Side-chain edits in a nanobody against an HD/PDEase domain protein

This site asks a binder to cover nonpolar side chains while accommodating the charged and polar groups around them. The target is an HD/PDEase domain-containing protein from Bacillota. Its mostly helical site sets valines and an alanine beside a loop bearing isoleucine and proline, with several carboxylates close by. Burying nonpolar surface is generally favorable, but taking water from a carboxylate is costly unless the binder supplies a partner.

Target sequence: MKLELTNRILKNKRYLQLVSRLKELERDRIFCGHDMEHFLSVARIALILCREKGVEADADVIYSAALLHDIGRVEEYLNGIPHDVAGVVTAEEILDETGCPEDKKAEITGLISSHRRAGSEKNRLEEIFYTADKRSRLCFCCRAKDECNWPQYKRNNEIGV

Starting nanobody: QVQLVESGGGLVQAGGSLRLSCVVSGSISRYYIIGWYRQAPGKQRELVAAITGSGTTYYVDSVKGRFTISKDNAKKTVYLQMNSLKPEDTADYFCNLHDLARNTGSVWGQGTQVTVSS

This is the structural model for those sequences.
């Protein structure tokens, strides 16, 4: 499986700067962090769910969306703009710089724009990506359980995909 | 060099309307976010609404259904239509631009005062 677009994003100077900045801004975070392990977990869970549900999906689209979906948090931390809104703008810039075709760009930005919003209209892949993001949380071993704002029924108290 | 000029503030009675304008001068990329922020006396500045270069909008809950952000690309202007105004909307309103492709940091306007009397 060749992830050509994903690896172009990984090498993009703007992307690397944003990931580094996000790491700095989250240095003291006690809840779920937003790092490469989280991004890759989301992508892998999303692919597993696609296989389980019979949804055709381009792994390069899913991984690219996963790498990009939370970097808008830099803008949210600094200016209060929701990271799914800011993330689409940043993703558009990075995807254009990496030569992403317009149809893939639209699919990736759709995943990013819908990943945190319950109740929004979503296609099947967007629903899976939303679910994968939620299932990536390691609630069963979280040291900050008692301070977490997630309602108990949403938490991942058992290992699953 | 990019500058933002706000206008349209003033005194209005509760239930009334105002339209704020933010005129952008200078060259900007299509990868931007323009937000309206407000700051009441003794309070922190808070986001009210935002619009992206592609036209995606966002509103904080306290203004949903009452405020509308829009833009006119030909005039390089972003608007905030404020309807059903309440005294708690009284604040200085600021336009902010972040051009994500140019890495120039945030650009702020000087602000425009909105006062809503009861």

All structures here are computed models, and the binding outcomes drawn from them are predictions, not measurements. Numbering runs sequentially along each chain and follows no antibody scheme. Each mutant is made from the current lead, the best binder so far, which at first is the starting nanobody.

Mutant 1. T52->V and Y58->M edit CDR2, where T52 rests on target V89 and Y58 on target P82. This mutant is predicted to bind more weakly than the current lead, and it is set aside. V52 still meets V89, and M58 reaches target V85 as well as P82. Binder S54 gains a hydrogen bond to target E92, but framework Y37 loses its bond to the backbone of target N79, and framework L47 moves from target I81 to P82. These mixed changes single out neither edit.

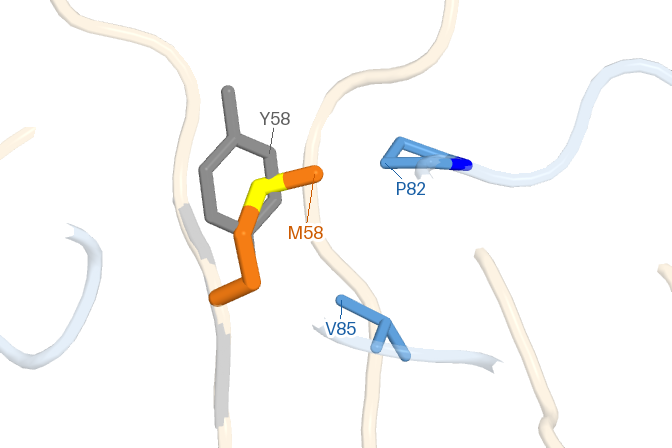
Y58->M near target P82 and V85, with the old binder laid onto the new pose, the old side chain gray, the new one orange and target residues blue. The close-ups each come from a single predicted structure, whose polar contacts are dashed; the text counts only contacts that most of the models share.

Mutant 2. Y31->L replaces a CDR1 tyrosine that lies against target E92, E93 and D96 and hydrogen-bonds to D96. Once this edit is made, the predicted interaction is severely undermined, so Y31 stays. The mutant has no reliable modeled placement on the target. Leucine offers neither a flat ring nor a hydroxyl, which probably makes it a poor cover for these carboxylates. Because the edit comes alone, the loss can be assigned to position 31.

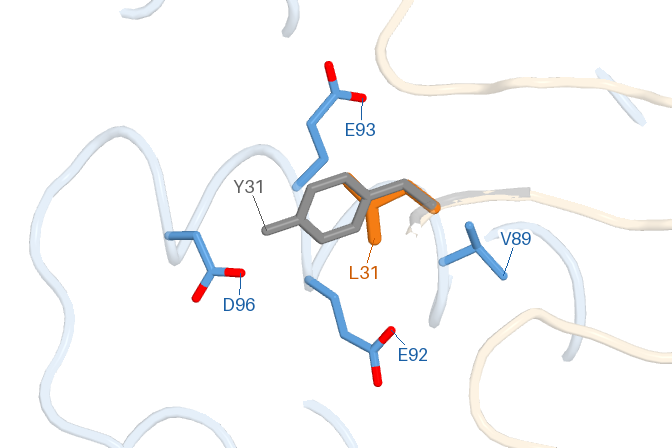
Y31->L laid onto the earlier pose, with target V89, E92, E93 and D96.

Mutant 3. Y31->S shortens the tyrosine at the acidic patch, and I33->Q replaces a CDR1 isoleucine nestled against target I81, A86 and V89. If both are applied, binding is expected to fall sharply, and neither is kept. The model cannot place this binder with confidence. Serine retains a hydroxyl but probably lacks the reach, while glutamine brings a polar amide to a nonpolar surface. Either could account for the loss.

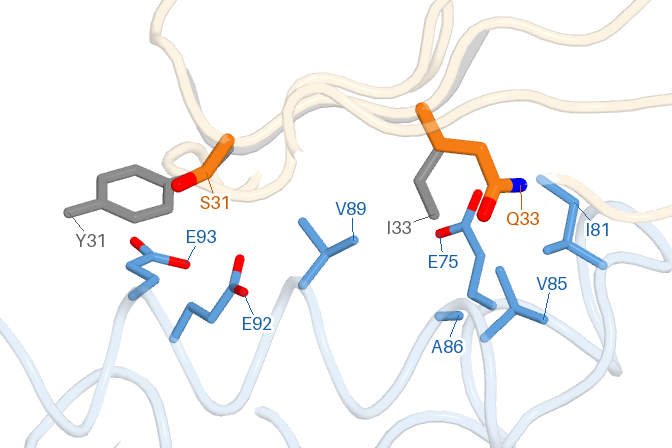
Y31->S and I33->Q on the earlier pose, with target residues including I81, A86, V89, E92 and E93.

Mutant 4. Y31->Q swaps the ring beside target D96 for an amide, and T52->L enlarges the residue touching target V89. This mutant is expected to bind far more weakly than the current lead, which stays in place. No dependable complex emerges. Glutamine can donate a hydrogen bond but may not replace the ring's broad packing, and leucine may crowd V89. The two effects cannot be separated.

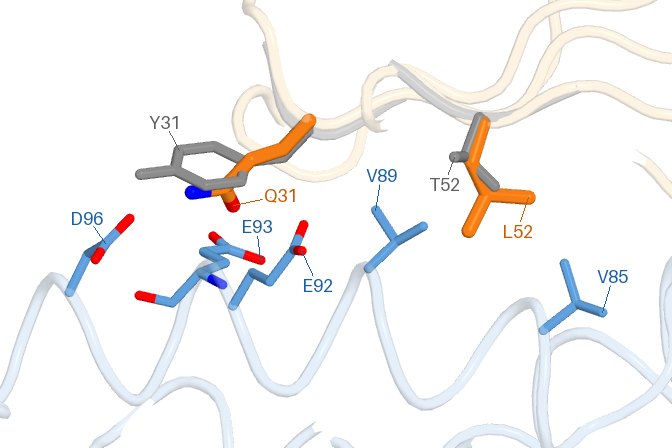
Y31->Q and T52->L on the earlier pose, with target V85, V89, E92, E93 and D96.

Mutant 5. Y31->R puts a positive charge where tyrosine meets the target's carboxylates, and Y58->I replaces the ring on target P82. Once these edits are made, the modeled interaction is greatly weakened, and both are dropped. The binding geometry is too uncertain to show new contacts. Arginine looks like a natural partner for an acidic patch, but opposite charge is apparently not enough, at least alongside I58.

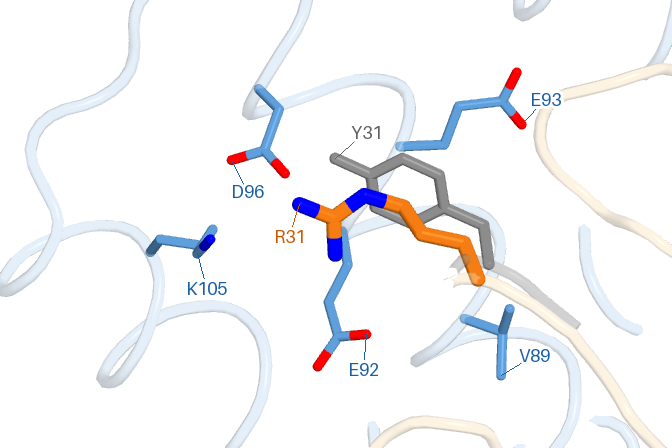
Y31->R on the earlier pose, with target V89, E92, E93, D96 and K105.

Mutant 6. Y31->F removes the hydroxyl that bonds to target D96. L100->K alters a CDR3 residue whose side chain touches target V89 and whose backbone hydrogen-bonds to target R14. If the pair is applied, predicted binding drops steeply, so the current lead stands. No trustworthy pose results. The missing hydroxyl may matter, but a lysine charge against valine could be costly too, so this does not show how phenylalanine would fare alone.

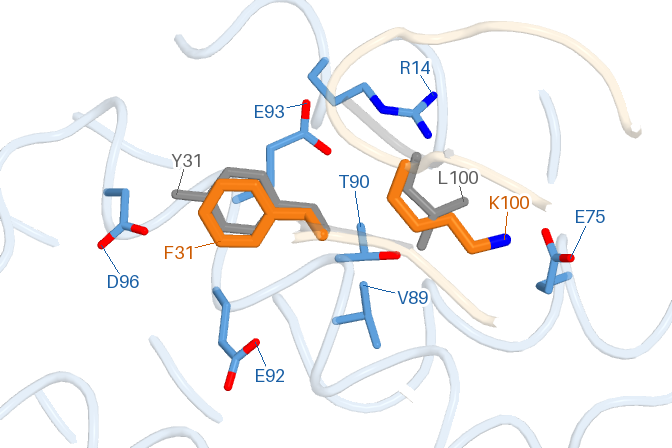
Y31->F and L100->K on the earlier pose, with target residues including R14, E75, V89 and D96.

Mutant 7. T56->I changes a CDR2 residue with no stable target contact, and Y58->F takes the hydroxyl off the ring at target P82. This mutant is predicted to bind more strongly, and it becomes the current lead with both edits. I56 grazes target V88 and E92, and F58 now lies on target V85 and R117. Binder S54 gains a hydrogen bond to E92 and binder L100 reaches target E75, while framework Y37 and L47 let go of target N79 and I81. A more nonpolar CDR2 plausibly suits the target's valines, though neither edit can be credited alone.

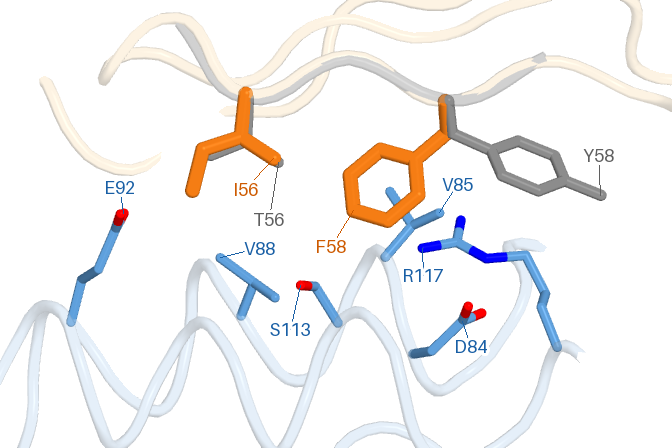
T56->I and Y58->F with the old binder laid onto the new pose, near target V85, V88, E92 and R117.

Mutant 8. S54->F replaces the serine bonded to target E92, and I56->H replaces the isoleucine that brushes target V88 and E92. Once both are made, the interaction is predicted to weaken, so S54 and I56 remain. F54 leans on E92 and H56 on V88. Both rings find a surface, but trading a hydrogen bond for nonpolar cover over a carboxylate may be a poor exchange. The more polar histidine could also contribute.

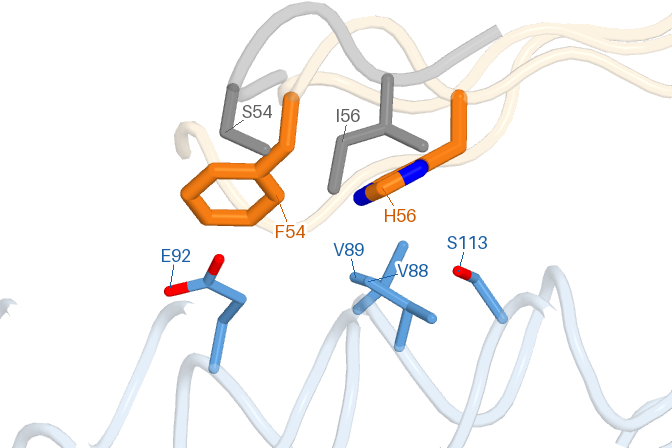
S54->F and I56->H with target V88, V89, E92 and S113.

Mutant 9. I33->L reshapes a side chain that now sits against target I81, V85, A86 and V89, and F58->R replaces the ring on target V85 and R117. If these edits are applied, binding is expected to go down markedly, and they are discarded. The model settles on no credible arrangement. Leucine's different branching may fit the nonpolar patch badly, or the new arginine may be repelled by R117.

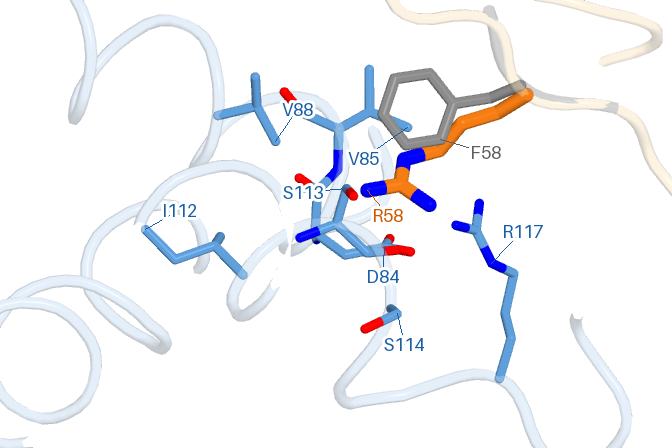
F58->R on the earlier pose, with target residues including D84, V85, V88 and R117.

Mutant 10. Y31->D replaces the tyrosine that covers target E92 and E93 and bonds to target D96, while I56->E alters the light contact with target V88 and E92. This mutant is predicted to bind much more weakly than the current lead and is not carried forward. Its position on the target is unresolved. Both edits bring negative charge toward an acidic helix, so repulsion is a likely addition to the cost of losing the tyrosine.

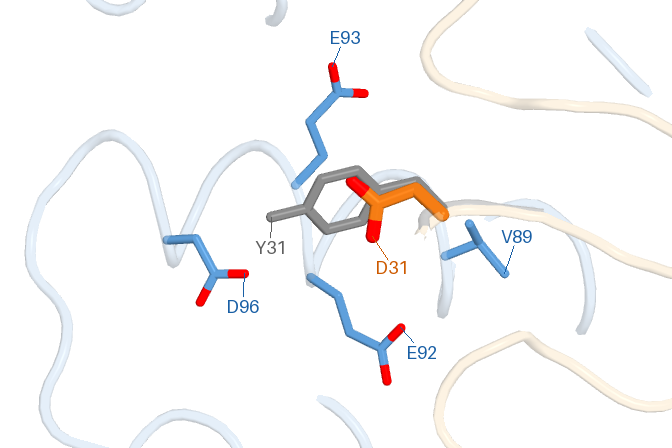
Y31->D on the earlier pose, with target V89, E92, E93 and D96.

Mutant 11. H98->I replaces a CDR3 histidine that hydrogen-bonds to target E75 and lies against E75, N79 and I81. Once the edit is made, the predicted interaction is strengthened, and I98 joins the current lead. Isoleucine touches only N79, but framework Y37 regains its bond to the N79 backbone and framework L47 returns to I81. The edit may let the framework seat better on this part of the target, outweighing the lost bond to E75.

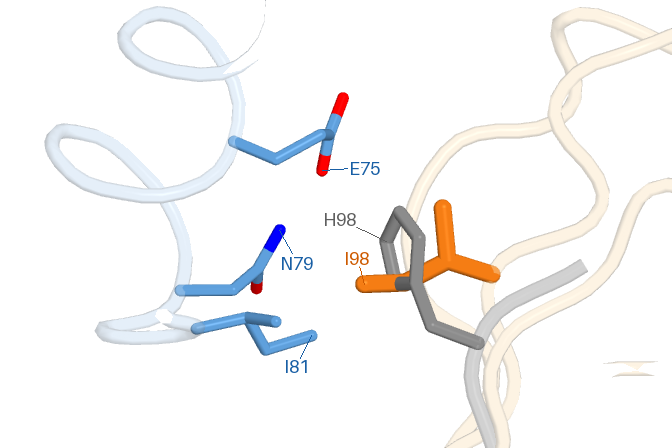
H98->I with target E75, N79 and I81.

Mutant 12. F58->Y restores the hydroxyl to a ring that, in the current lead, rests on target P82 again. If it is applied, binding is expected to stay about flat, and F58 is retained. Y58 touches target P82 and V85, and its hydroxyl appears to matter little. This hints that T56->I drove the gain in mutant 7, although the background has since changed.

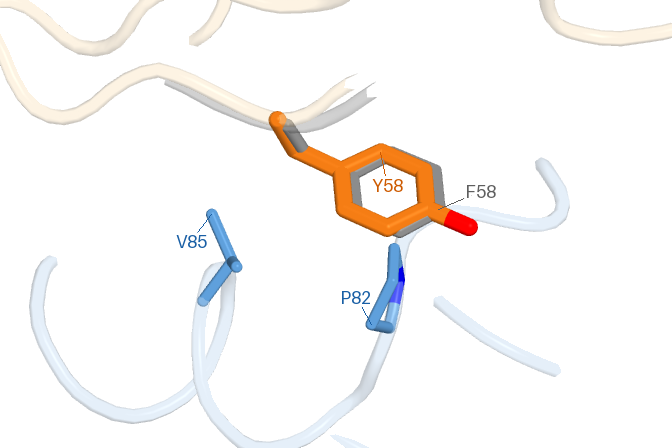
F58->Y with target P82 and V85.

Mutant 13. Y32->H in CDR1 and S54->P in CDR2 alter residues that only skim target V89 and E92, respectively. This mutant is predicted to show far weaker binding, and the current lead is unchanged. Neither new residue holds a lasting contact. Binder A101 picks up target E93, but binder Y31 comes off E92 and binder I56 off target V88. The spread of changes suggests that one or both edits disturb loop shape, perhaps through proline's constraint on the backbone.

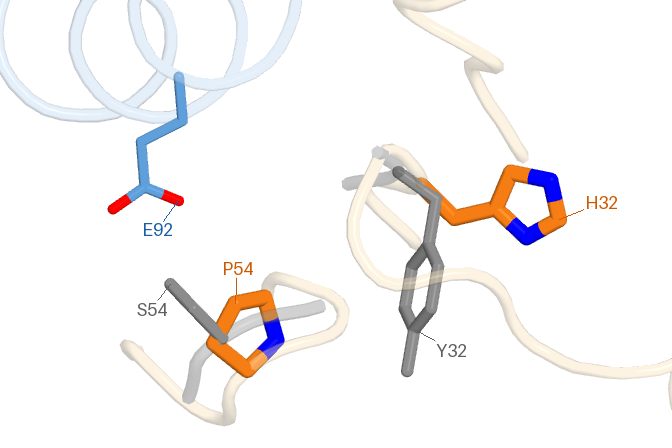
Y32->H and S54->P with target E92.

Mutant 14. L100->Q replaces the leucine that lies on target E75 and V89 and bonds through its backbone to target R14. S106->Y replaces a CDR3 serine that now hydrogen-bonds to target N79. Once these edits are made, the computed interaction is badly undermined, and neither survives. There is no reliable pose to inspect. Glutamine may be too polar for V89, as lysine may have been, and tyrosine may be too bulky beside N79.

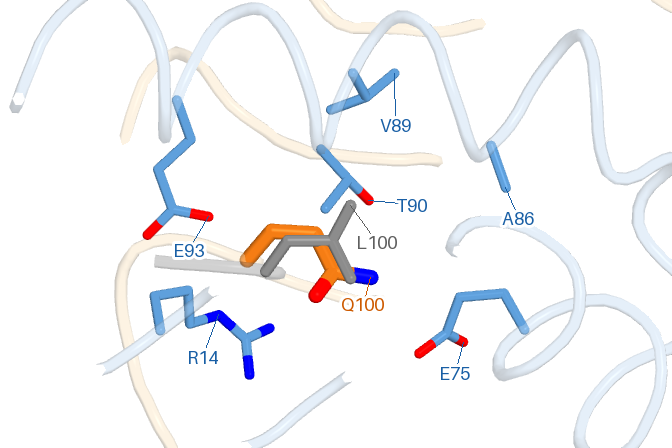
L100->Q on the earlier pose, with target R14, E75, A86, V89, T90 and E93.

Mutant 15. Y32->S shrinks the ring that brushes target V89, and I33->V trims the side chain on target I81, A86 and V89. If both are applied, predicted binding falls a long way, so Y32 and I33 stay. The binder shifts on the target. S32 still grazes V89, while V33 meets target V85 and V89 but leaves I81 and A86. Binder L47 slides from I81 to target P82, binder F58 moves from P82 to target V88 and S113, and binder Y37 loses its bond to target N79. The smaller CDR1 side chains probably no longer support the earlier seating.

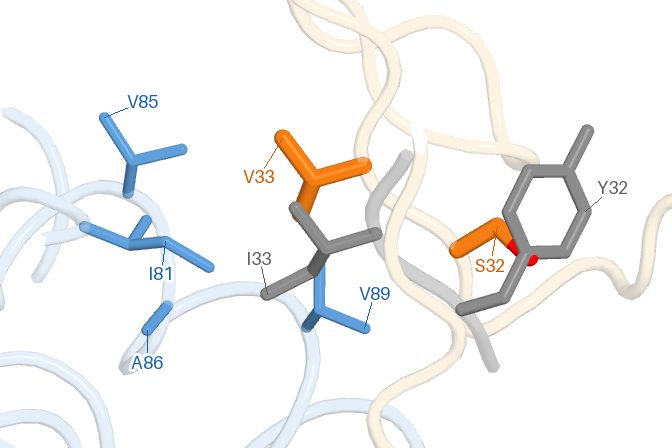
Y32->S and I33->V with target I81, V85, A86 and V89.

Mutant 16. L100->F enlarges the side chain on target E75 and V89, and R102->L removes a CDR3 charge that has no persistent target contact. This mutant is expected to bind more strongly, and both edits pass into the current lead. F100 keeps those contacts and the backbone bond to target R14, and extends to target T90. L102 stays clear of the target. Fuller packing by the ring is the likeliest explanation, though an indirect effect of R102->L cannot be excluded.

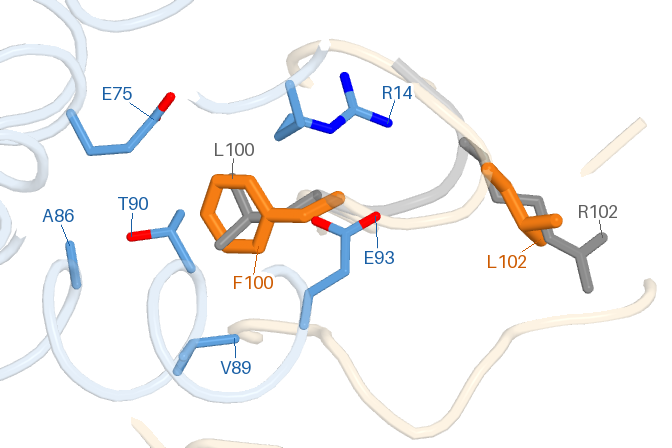
L100->F and R102->L with target R14, E75, A86, V89, T90 and E93.

Mutant 17. R30->L replaces a CDR1 arginine that forms a salt bridge with target D96 but also sits near the positive charge of target K105. Once the edit is made, the interaction is predicted to weaken, and R30 is kept. L30 finds no stable partner. The salt bridge is apparently worth more than any relief from repulsion by K105.

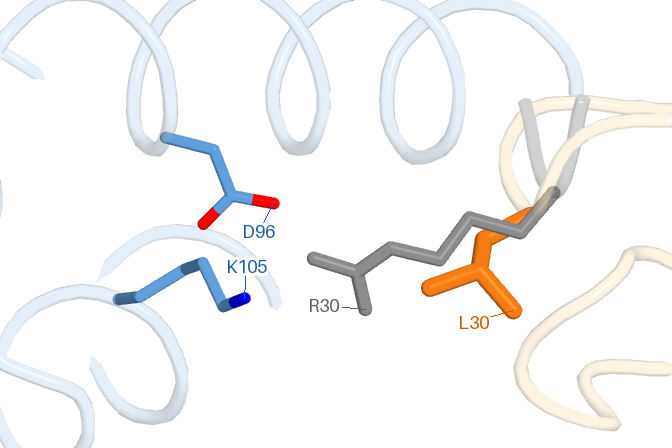
R30->L with target D96 and K105.

The best design overall is mutant 16, which carries T56->I, Y58->F, H98->I, L100->F and R102->L. It is predicted to bind far better than the starting nanobody, and its interface is modeled with confidence.

Final sequence: QVQLVESGGGLVQAGGSLRLSCVVSGSISRYYIIGWYRQAPGKQRELVAAITGSGITFYVDSVKGRFTISKDNAKKTVYLQMNSLKPEDTADYFCNLIDFALNTGSVWGQGTQVTVSS

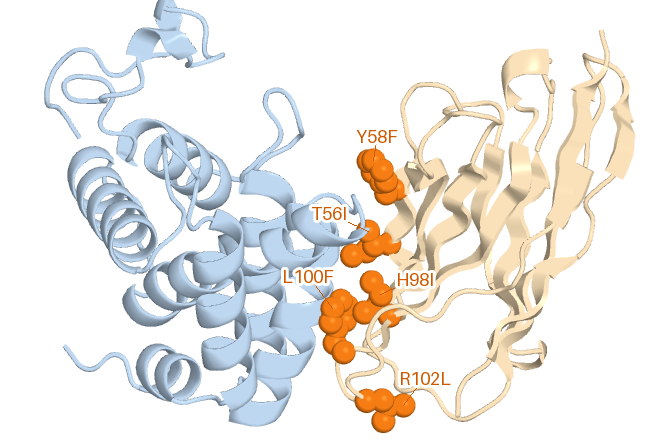
The whole final complex, with the target pale blue, the binder pale orange and side chains that differ from the start as orange spheres.

At the acidic end of the site, the predictions favor a binder with tyrosine at 31, lying along target E92 and E93 and bonding to D96, and arginine at 30 for a salt bridge to that same aspartate. Every mutant lacking Y31 is predicted to bind far more weakly, although only leucine is tested alone.

Across the nonpolar middle, the predictions favor binder I33 on target I81, A86 and V89, with binder T52 and a large hydrophobe such as F100 also meeting V89. Binder I56 covers target V88, and either phenylalanine or tyrosine at 58 serves against target P82. Around target N79, isoleucine is preferred to histidine at binder position 98, alongside hydrogen bonds from binder Y37 and S106 and the packing of framework L47 on I81.

The predictions argue against acidic side chains facing the target's carboxylates, polar or charged replacements at binder positions 33, 58 and 100, and even modest reshaping of I33. They also advise care with binder Y32 and S54, which touch the target only lightly but may hold their loops in shape. Most of these cautions rest on paired edits, so they are less certain than the preferences at 30, 31 and 98.